The target was a deoxynucleoside kinase domain-containing protein from Cetobacterium: MKNVICIEGVVGAGKTTLGELLAKELSIEFFQEPYIDNPFLDKFYSNKERYSLLSQMYFLNKRIEIIEEASKFNGCIMDRSIYGDYLFAKMHLRNGFMTADEFSLYQSFWEKLISARTNPLLIIYLETTVDNAIKKIKERGRDFELGVEKEYWTSLNEEYSNFFNEYNETVVLKINIDNMDIRDNEEDRKLFFDIVKSKLKELSL

The starting design was a 74-residue minibinder: STIRERLEDAVRRGDDEAQKRTLREATRAVENGELSKKQEEELMQAMSRLLNDDSLSQMVHVLMLQVFIAILAQ

Predicted starting complex, target first:
Amino acid sequence: MKNVICIEGVVGAGKTTLGELLAKELSIEFFQEPYIDNPFLDKFYSNKERYSLLSQMYFLNKRIEIIEEASKFNGCIMDRSIYGDYLFAKMHLRNGFMTADEFSLYQSFWEKLISARTNPLLIIYLETTVDNAIKKIKERGRDFELGVEKEYWTSLNEEYSNFFNEYNETVVLKINIDNMDIRDNEEDRKLFFDIVKSKLKELSL
Amino acid sequence: STIRERLEDAVRRGDDEAQKRTLREATRAVENGELSKKQEEELMQAMSRLLNDDSLSQMVHVLMLQVFIAILAQ
């Protein structure tokens, strides 16, 4: 992937809003996560063990489509990445929604189809507490997100934190957003843009 | 011959186009209810073994993913 910036974070971290704002600031395309196109997502929330593998494999297929479309542009921002996709599946395994055999199959496809592709130029990881993420879900979340247990979001937040504390194959810019209001505060938004632009200049972009 | 057998034969022959054609047929057959549960299980087992075959093209792996999605969606 050429000059792709991925925005990573848990549900409720503000990835879509901040990604749209940043894409506009940089005058590049934004590729939103395809949750609205997954016909199995509401079924998953109704019966997690029945639909976990199906939902995750469908998301993986959609990720491949987005990567192919994004490759047509000379620079873009992508809502999440192949690593975010993997962390959801890993959390599903840990919580018992996916069996070890099911996860092994998912991992095989992920490794063959996605992990061998070129890493993004930069991952922007939006750090936030689970309590702040849940607050944003309640304020702005989709109907299928509002009924989800806190423990699910806590598990997801743990997977993200554990992974990005160790991951170093791609440049990761961690931004804690708990004390920032990037959407509604112009000073916070300018600071966010300046942090990202400074990092891009370091990488000769 | 079954879809599984034709896929395995196309792989043995190194015939990428036959592999892709057979996998597209498999997705259609699953969606149309033309395979028994036993046939679907056997096809999944064969595809799972083939995932380790690095000689297969990326498009063949994508088409295998799509067959799995169709089977799991039933």

The site was a largely helical, hydrophobic surface of the target. Phe40 and the stretch from Arg50 to Ile64 formed one side, while Leu105, Ser108, Phe109, Lys112 and Leu113 formed the other. The binder met it mainly with helix 4, through His61, Val62, Met64, Leu65, Phe68, Ile69, Leu72 and Ala73. Its helix 3 supplied Leu51, and its loop residues Asp54 and Gln74 made polar contacts.

All structures and binding outcomes here were computed, not measured. Each candidate was made from the working design, the best sequence up to that point, and judged against it.

## Candidate 1: Leu65→Ile

For Leu65→Ile, the predicted binding verdict was strongly unfavorable. From the middle of helix 4, leucine had nestled among the target's Met57, Leu60, Asn61 and Phe109, whereas the isoleucine variant could not be placed reliably. Isoleucine is the same size but branches next to the backbone, so shape probably mattered beyond hydrophobicity.

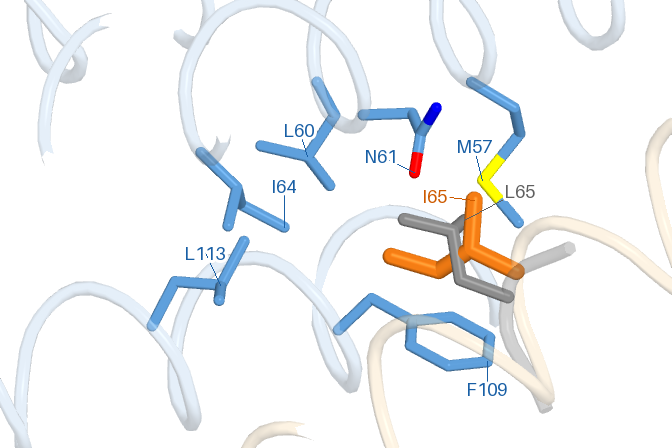
Leu65→Ile is shown with the old side chain in gray, the new in orange, and target residues including Met57, Leu60, Asn61 and Phe109 in blue. Here and below, any dashes link polar atoms that lie close in one sampled model; the text counts only contacts that most of the models share.

## Candidate 2: Met64→Gly

Here Met64→Gly sharply lowered predicted binding. This helix 4 methionine had rested against the target's Phe109, and without it no dependable complex emerged. Glycine removes the packing surface and tends to loosen helices, either of which could explain the loss.

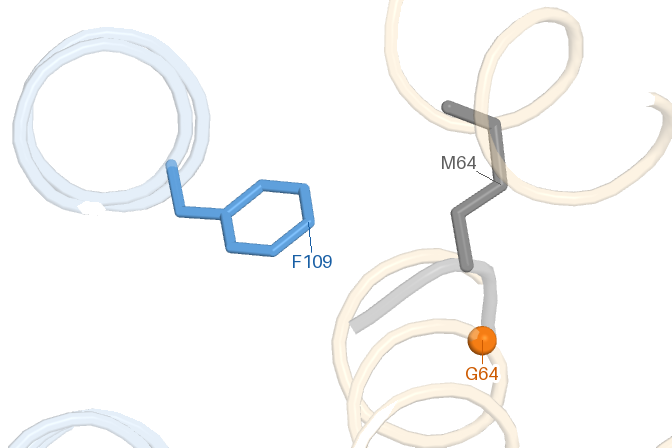
Met64→Gly is shown beside the target's Phe109.

## Candidate 3: Asn52→Tyr

The modelled effect of Asn52→Tyr on binding was a reduction. On helix 3, asparagine had only grazed the target's Lys112, while tyrosine hydrogen-bonded to its Ser108. That added contact did not explain the decline.

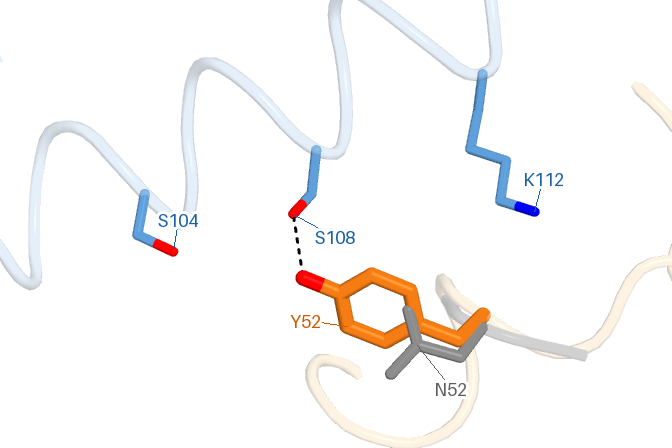
Asn52→Tyr is shown with the target's Ser104, Ser108 and Lys112.

## Candidate 4: Leu65→Phe and Ala73→Asn

Consider Leu65→Phe with Ala73→Asn. Relative to the working design, predicted affinity fell steeply. Leu65 had bridged the site and Ala73, at the end of helix 4, had touched the target's Phe40 and Leu54, but the variant had no trustworthy placement. A bulky ring in the center or a polar amide against nonpolar neighbors might have been responsible.

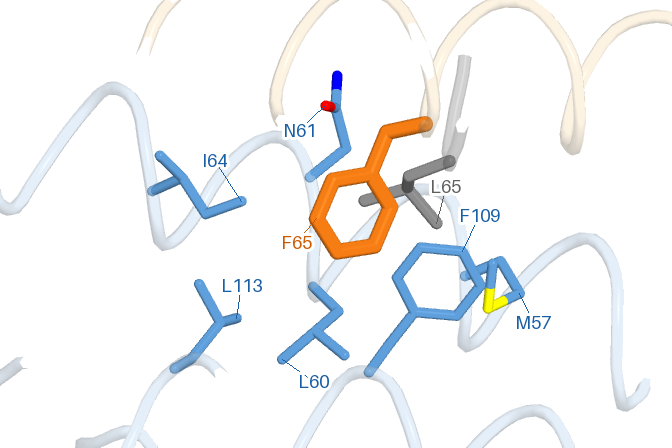
Leu65→Phe is shown among the target's Met57, Leu60, Asn61 and Phe109.

## Candidate 5: Gln66→Ser and Ile69→Trp

With Gln66→Ser and Ile69→Trp, the binder was expected to hold far more loosely. On helix 4, Gln66 had brushed the target's Asn61, and Ile69 had fitted against its Met57, Tyr58 and Asn61. The variant's binding mode was uncertain. Tryptophan may have been too large, though neither swap was tested alone.

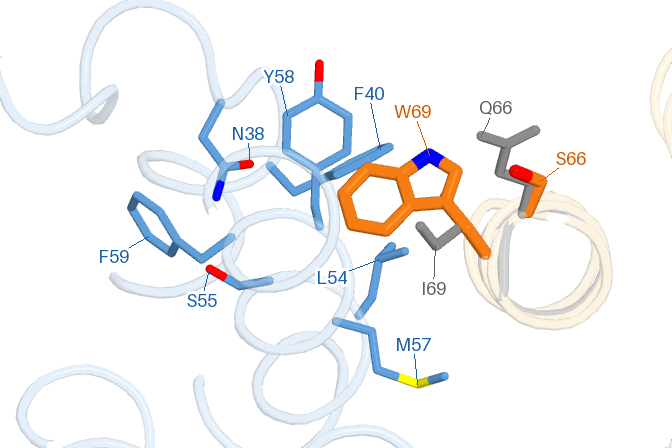
Ile69→Trp and Gln66→Ser are overlaid on the earlier design's pose, with the target's Phe40, Leu54, Met57 and Tyr58.

## Candidate 6: Leu65→Val

For Leu65→Val, the computed verdict on binding was heavily unfavorable. No convincing arrangement replaced leucine's packing between the target's Met57 and Phe109. Valine branches at the beta carbon as isoleucine does, suggesting again that this shape suited the position poorly.

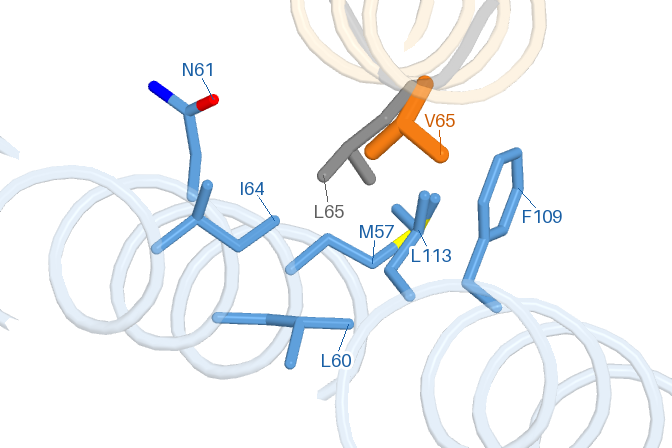
Leu65→Val is overlaid on the earlier design's pose, near the target's Met57, Leu60, Asn61 and Phe109.

## Candidate 7: Gln58→Ile and Ala73→Trp

Here Gln58→Ile with Ala73→Trp lowered modelled binding. Early in helix 4, isoleucine packed against the target's Leu113 and Ala116, where glutamine had scarcely reached Leu113. Tryptophan kept the target's Phe40 but lost Leu54. The binder's Ile69 also left the target's Tyr58, and its Leu72 lost both Leu54 and a backbone hydrogen bond to Arg50. The large ring may have lifted this end of the helix.

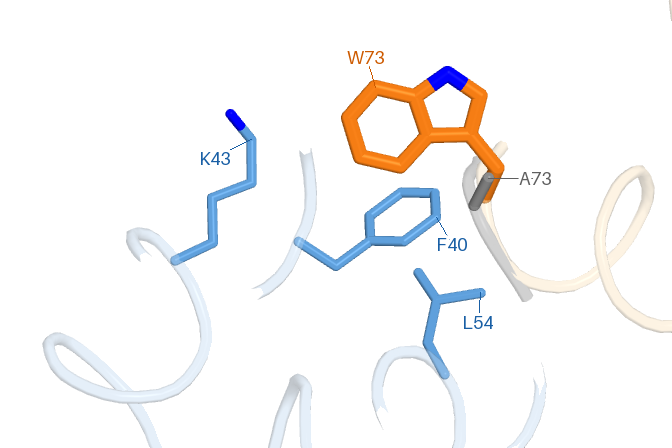
Ala73→Trp is shown with the target's Phe40, Lys43 and Leu54.

## Candidate 8: Gln58→Phe and Leu65→Ala

The predicted effect of Gln58→Phe with Leu65→Ala was a reduction in binding. Phenylalanine gained packing against the target's Ile64 and Leu113, but alanine kept only Phe109 of leucine's partners, and the binder's Phe68 lost the target's Met57. New contact at the edge apparently could not offset a hollow center.

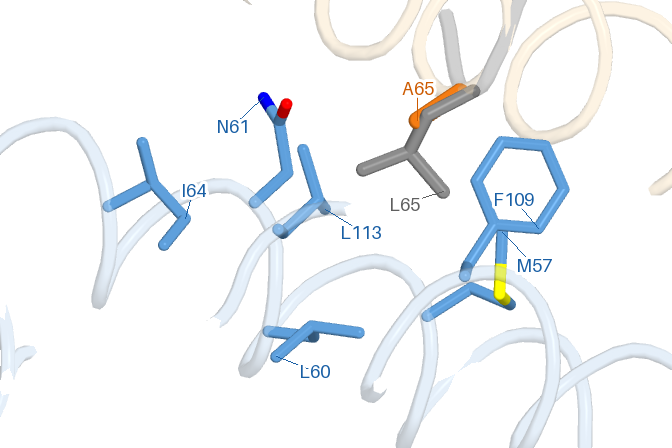
Leu65→Ala is shown among the target's Met57, Leu60, Asn61 and Phe109.

## Candidate 9: Val62→Leu

Consider Val62→Leu. Predicted affinity rose greatly, and this candidate became the working design. On helix 4, valine had reached only the target's Ile64, whereas leucine also met Asn61 and Leu113. The binder's Gln58 gained a hydrogen bond to the backbone of that same Leu113. Longer reach and a stronger preference for helices may both have helped.

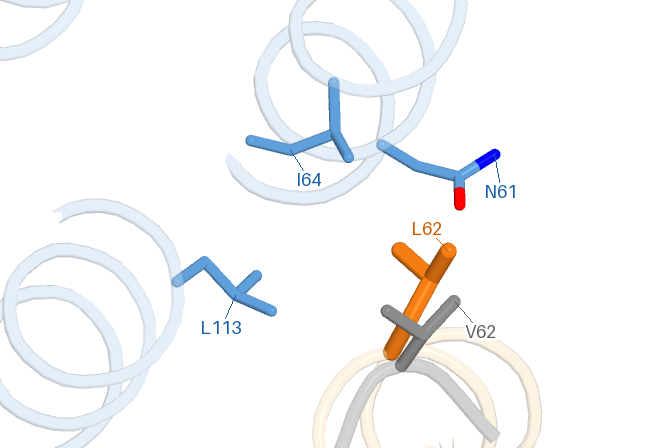
Val62→Leu is shown with the target's Asn61, Ile64 and Leu113.

## Candidate 10: Val30→Ala and Leu51→Val

With Val30→Ala and Leu51→Val, the binder was expected to hold more tightly, and both swaps were carried forward. Position 30, on helix 2, made no lasting target contact before or after. On helix 3, Val51 kept leucine's contact with the target's Phe109 and added Ser108, to which the binder's Asn52 now hydrogen-bonded.

The binder's Gln58 moved its hydrogen bond from the target's Leu113 backbone to that of Lys112, and its Leu62 lost touch with Leu113. The smaller valine may have let helix 3 settle differently, but neither swap could be credited alone.

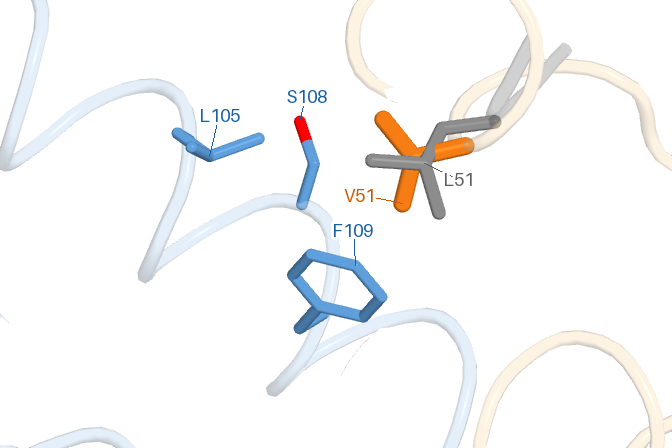
Leu51→Val is shown with the target's Leu105, Ser108 and Phe109.

## Candidate 11: Leu62→Gln

For Leu62→Gln, the predicted binding verdict was neutral, and leucine stayed. Packing against the target's Ile64 gave way to a hydrogen bond with its Asn61. This position seemed to accept either chemistry from a side chain longer than valine.

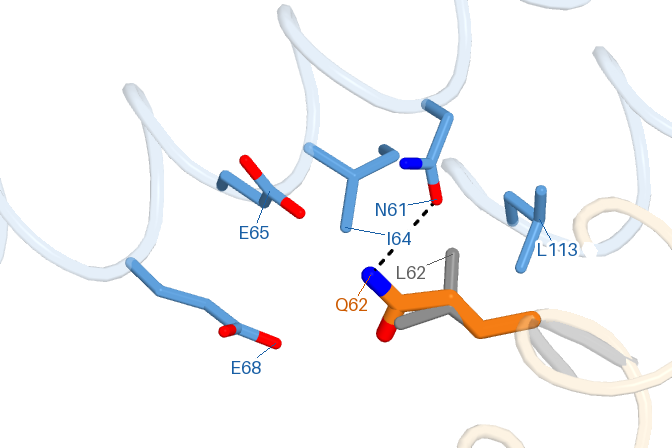
Leu62→Gln is shown near the target's Asn61, Ile64 and Leu113.

## Candidate 12: Val51→Asp

Here Val51→Asp lowered computed binding. Aspartate kept valine's packing against the target's Ser108 and Phe109, and added hydrogen bonds with Ser108, the Phe109 backbone and, through its own backbone, Lys112. The binder's Leu62 regained the target's Leu113, while its Asn52 lost the bond to Ser108. Stripping water from a charged group probably cost more than the new bonds returned.

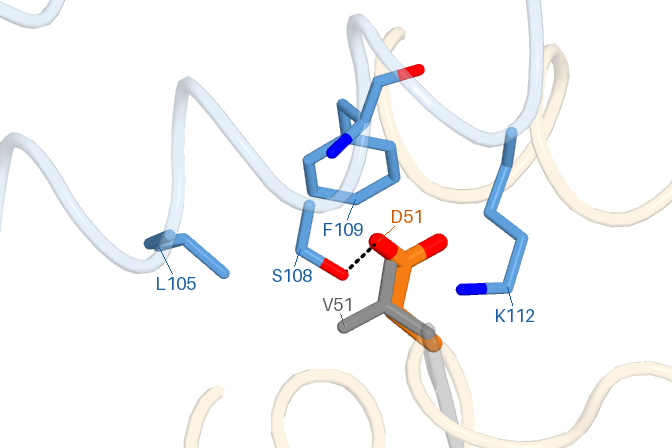
Val51→Asp is shown with the target's Leu105, Ser108, Phe109 and Lys112.

## Candidate 13: Asp54→Glu and Met64→Phe

Judged against the working design, the effect of Asp54→Glu with Met64→Phe was a drop in predicted binding. The loop aspartate had formed a salt bridge with the target's Lys112, which glutamate hardly contacted despite its identical charge. Phenylalanine, like methionine, leaned on the target's Phe109. The lost bridge was a plausible cause, though the ring may have contributed.

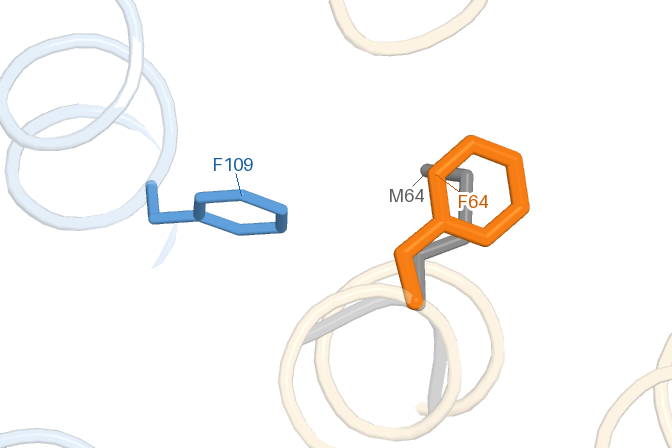
Met64→Phe is shown beside the target's Phe109.

## Candidate 14: Leu65→Phe and Ala73→Thr

Consider Leu65→Phe with Ala73→Thr. Modelled affinity was greatly lowered. With no reliable complex, neither Leu65's central packing nor Ala73's contact with the target's Phe40 and Leu54 had a clear replacement. Both candidates containing Phe65 fared badly, which suggested crowding by the ring, although each also changed position 73.

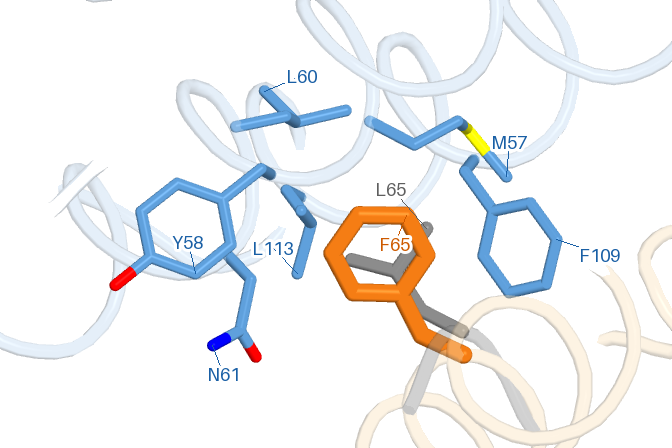
Leu65→Phe is shown among the target's Met57, Tyr58, Leu60, Asn61 and Phe109.

## Candidate 15: Ile69→Tyr and Leu72→Asn

With Ile69→Tyr and Leu72→Asn, the binder was predicted to be far looser. Late in helix 4, Ile69 had lain against the target's Leu54, Met57, Tyr58 and Asn61, and Leu72 against its Leu53 and Leu54. The variant could not be positioned with confidence. Added bulk, added polarity or both may have spoiled this mostly nonpolar fit.

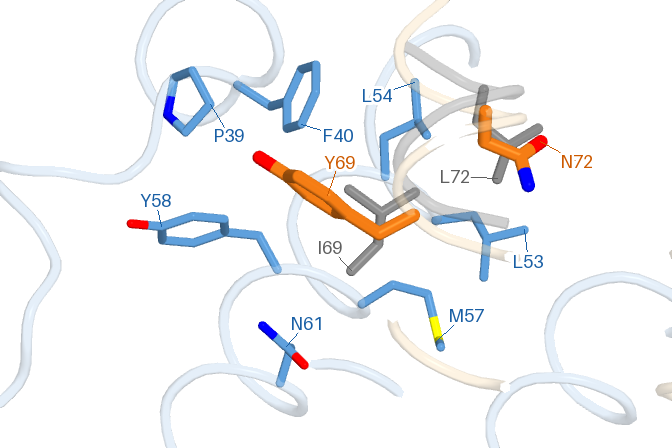
Ile69→Tyr and Leu72→Asn are shown with the target's Leu53, Leu54, Met57, Tyr58 and Asn61.

## Candidate 16: Ala73→Leu

For Ala73→Leu, the computed binding verdict was neutral, so alanine remained. Leucine kept contact with the target's Phe40 but gave up Leu54. The helix end appeared to tolerate this extra bulk without profiting from it.

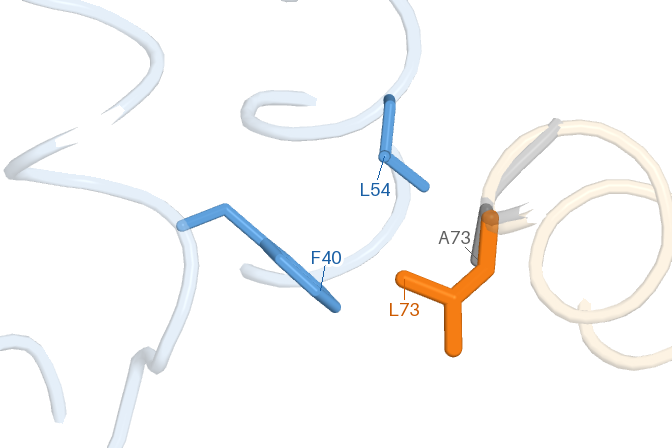
Ala73→Leu is shown with the target's Phe40 and Leu54.

## Candidate 17: Ser48→Thr and His61→Arg

Here Ser48→Thr with His61→Arg kept predicted binding about steady, and neither was retained. On helix 3, threonine packed against the target's Leu105, which serine had only skimmed. On helix 4, arginine kept histidine's contact with the target's Lys112 but lost Leu113. The binder's Asn52 gained packing against Lys112, and its Gln58 a hydrogen bond to the Leu113 backbone. Gains and losses may have cancelled.

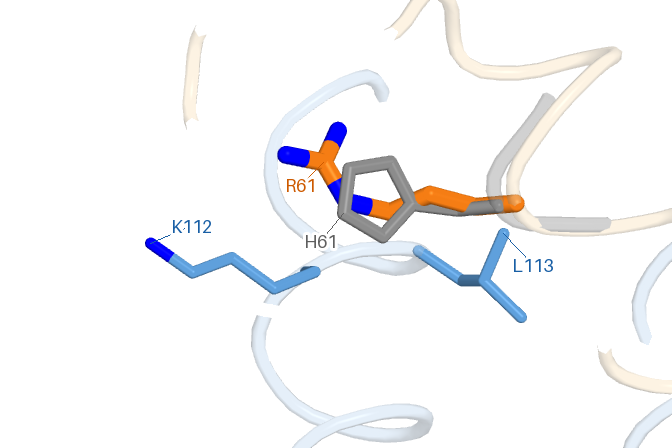
His61→Arg is shown with the target's Lys112 and Leu113.

## What the predictions favored

The best design was candidate 10, which carried Val30→Ala, Leu51→Val and Val62→Leu and was predicted to bind far better than the start, in a confidently modelled complex: STIRERLEDAVRRGDDEAQKRTLREATRAAENGELSKKQEEELMQAMSRLVNDDSLSQMVHLLMLQVFIAILAQ

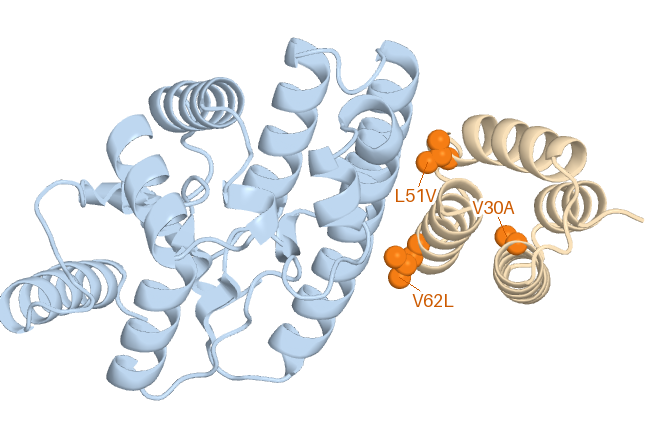
The final complex is shown with the target in pale blue, the binder in pale orange, and the side chains that differ from the start as orange spheres.

The predictions favored a closely fitted hydrophobic face on the binder's helix 4. At its center, Leu65 spanned the target's Met57, Leu60, Asn61 and Phe109, and every candidate that replaced it did worse. The binder's Met64, Phe68, Ile69 and Leu72 extended that face, although Phe68 was never varied and the last two changed only in paired swaps. Position 62 did better with leucine or glutamine than with valine, while alanine sufficed at 73.

Around this core, the favored binder had valine at 51, introduced together with alanine at 30. Its Asp54 formed a salt bridge with the target's Lys112, and its Asn52, Gln58 and Gln66 hydrogen-bonded to the target's Ser108, Lys112 backbone and Asn61, respectively.

The predictions argued against beta branching at binder position 65, glycine at 64, aspartate at 51 and tyrosine at 52. Paired swaps also cautioned against large rings at 65, 69 and 73, a polar residue at 72 and a longer acid at 54. Preserving the shape of the nonpolar core appeared to matter more than adding contacts around it.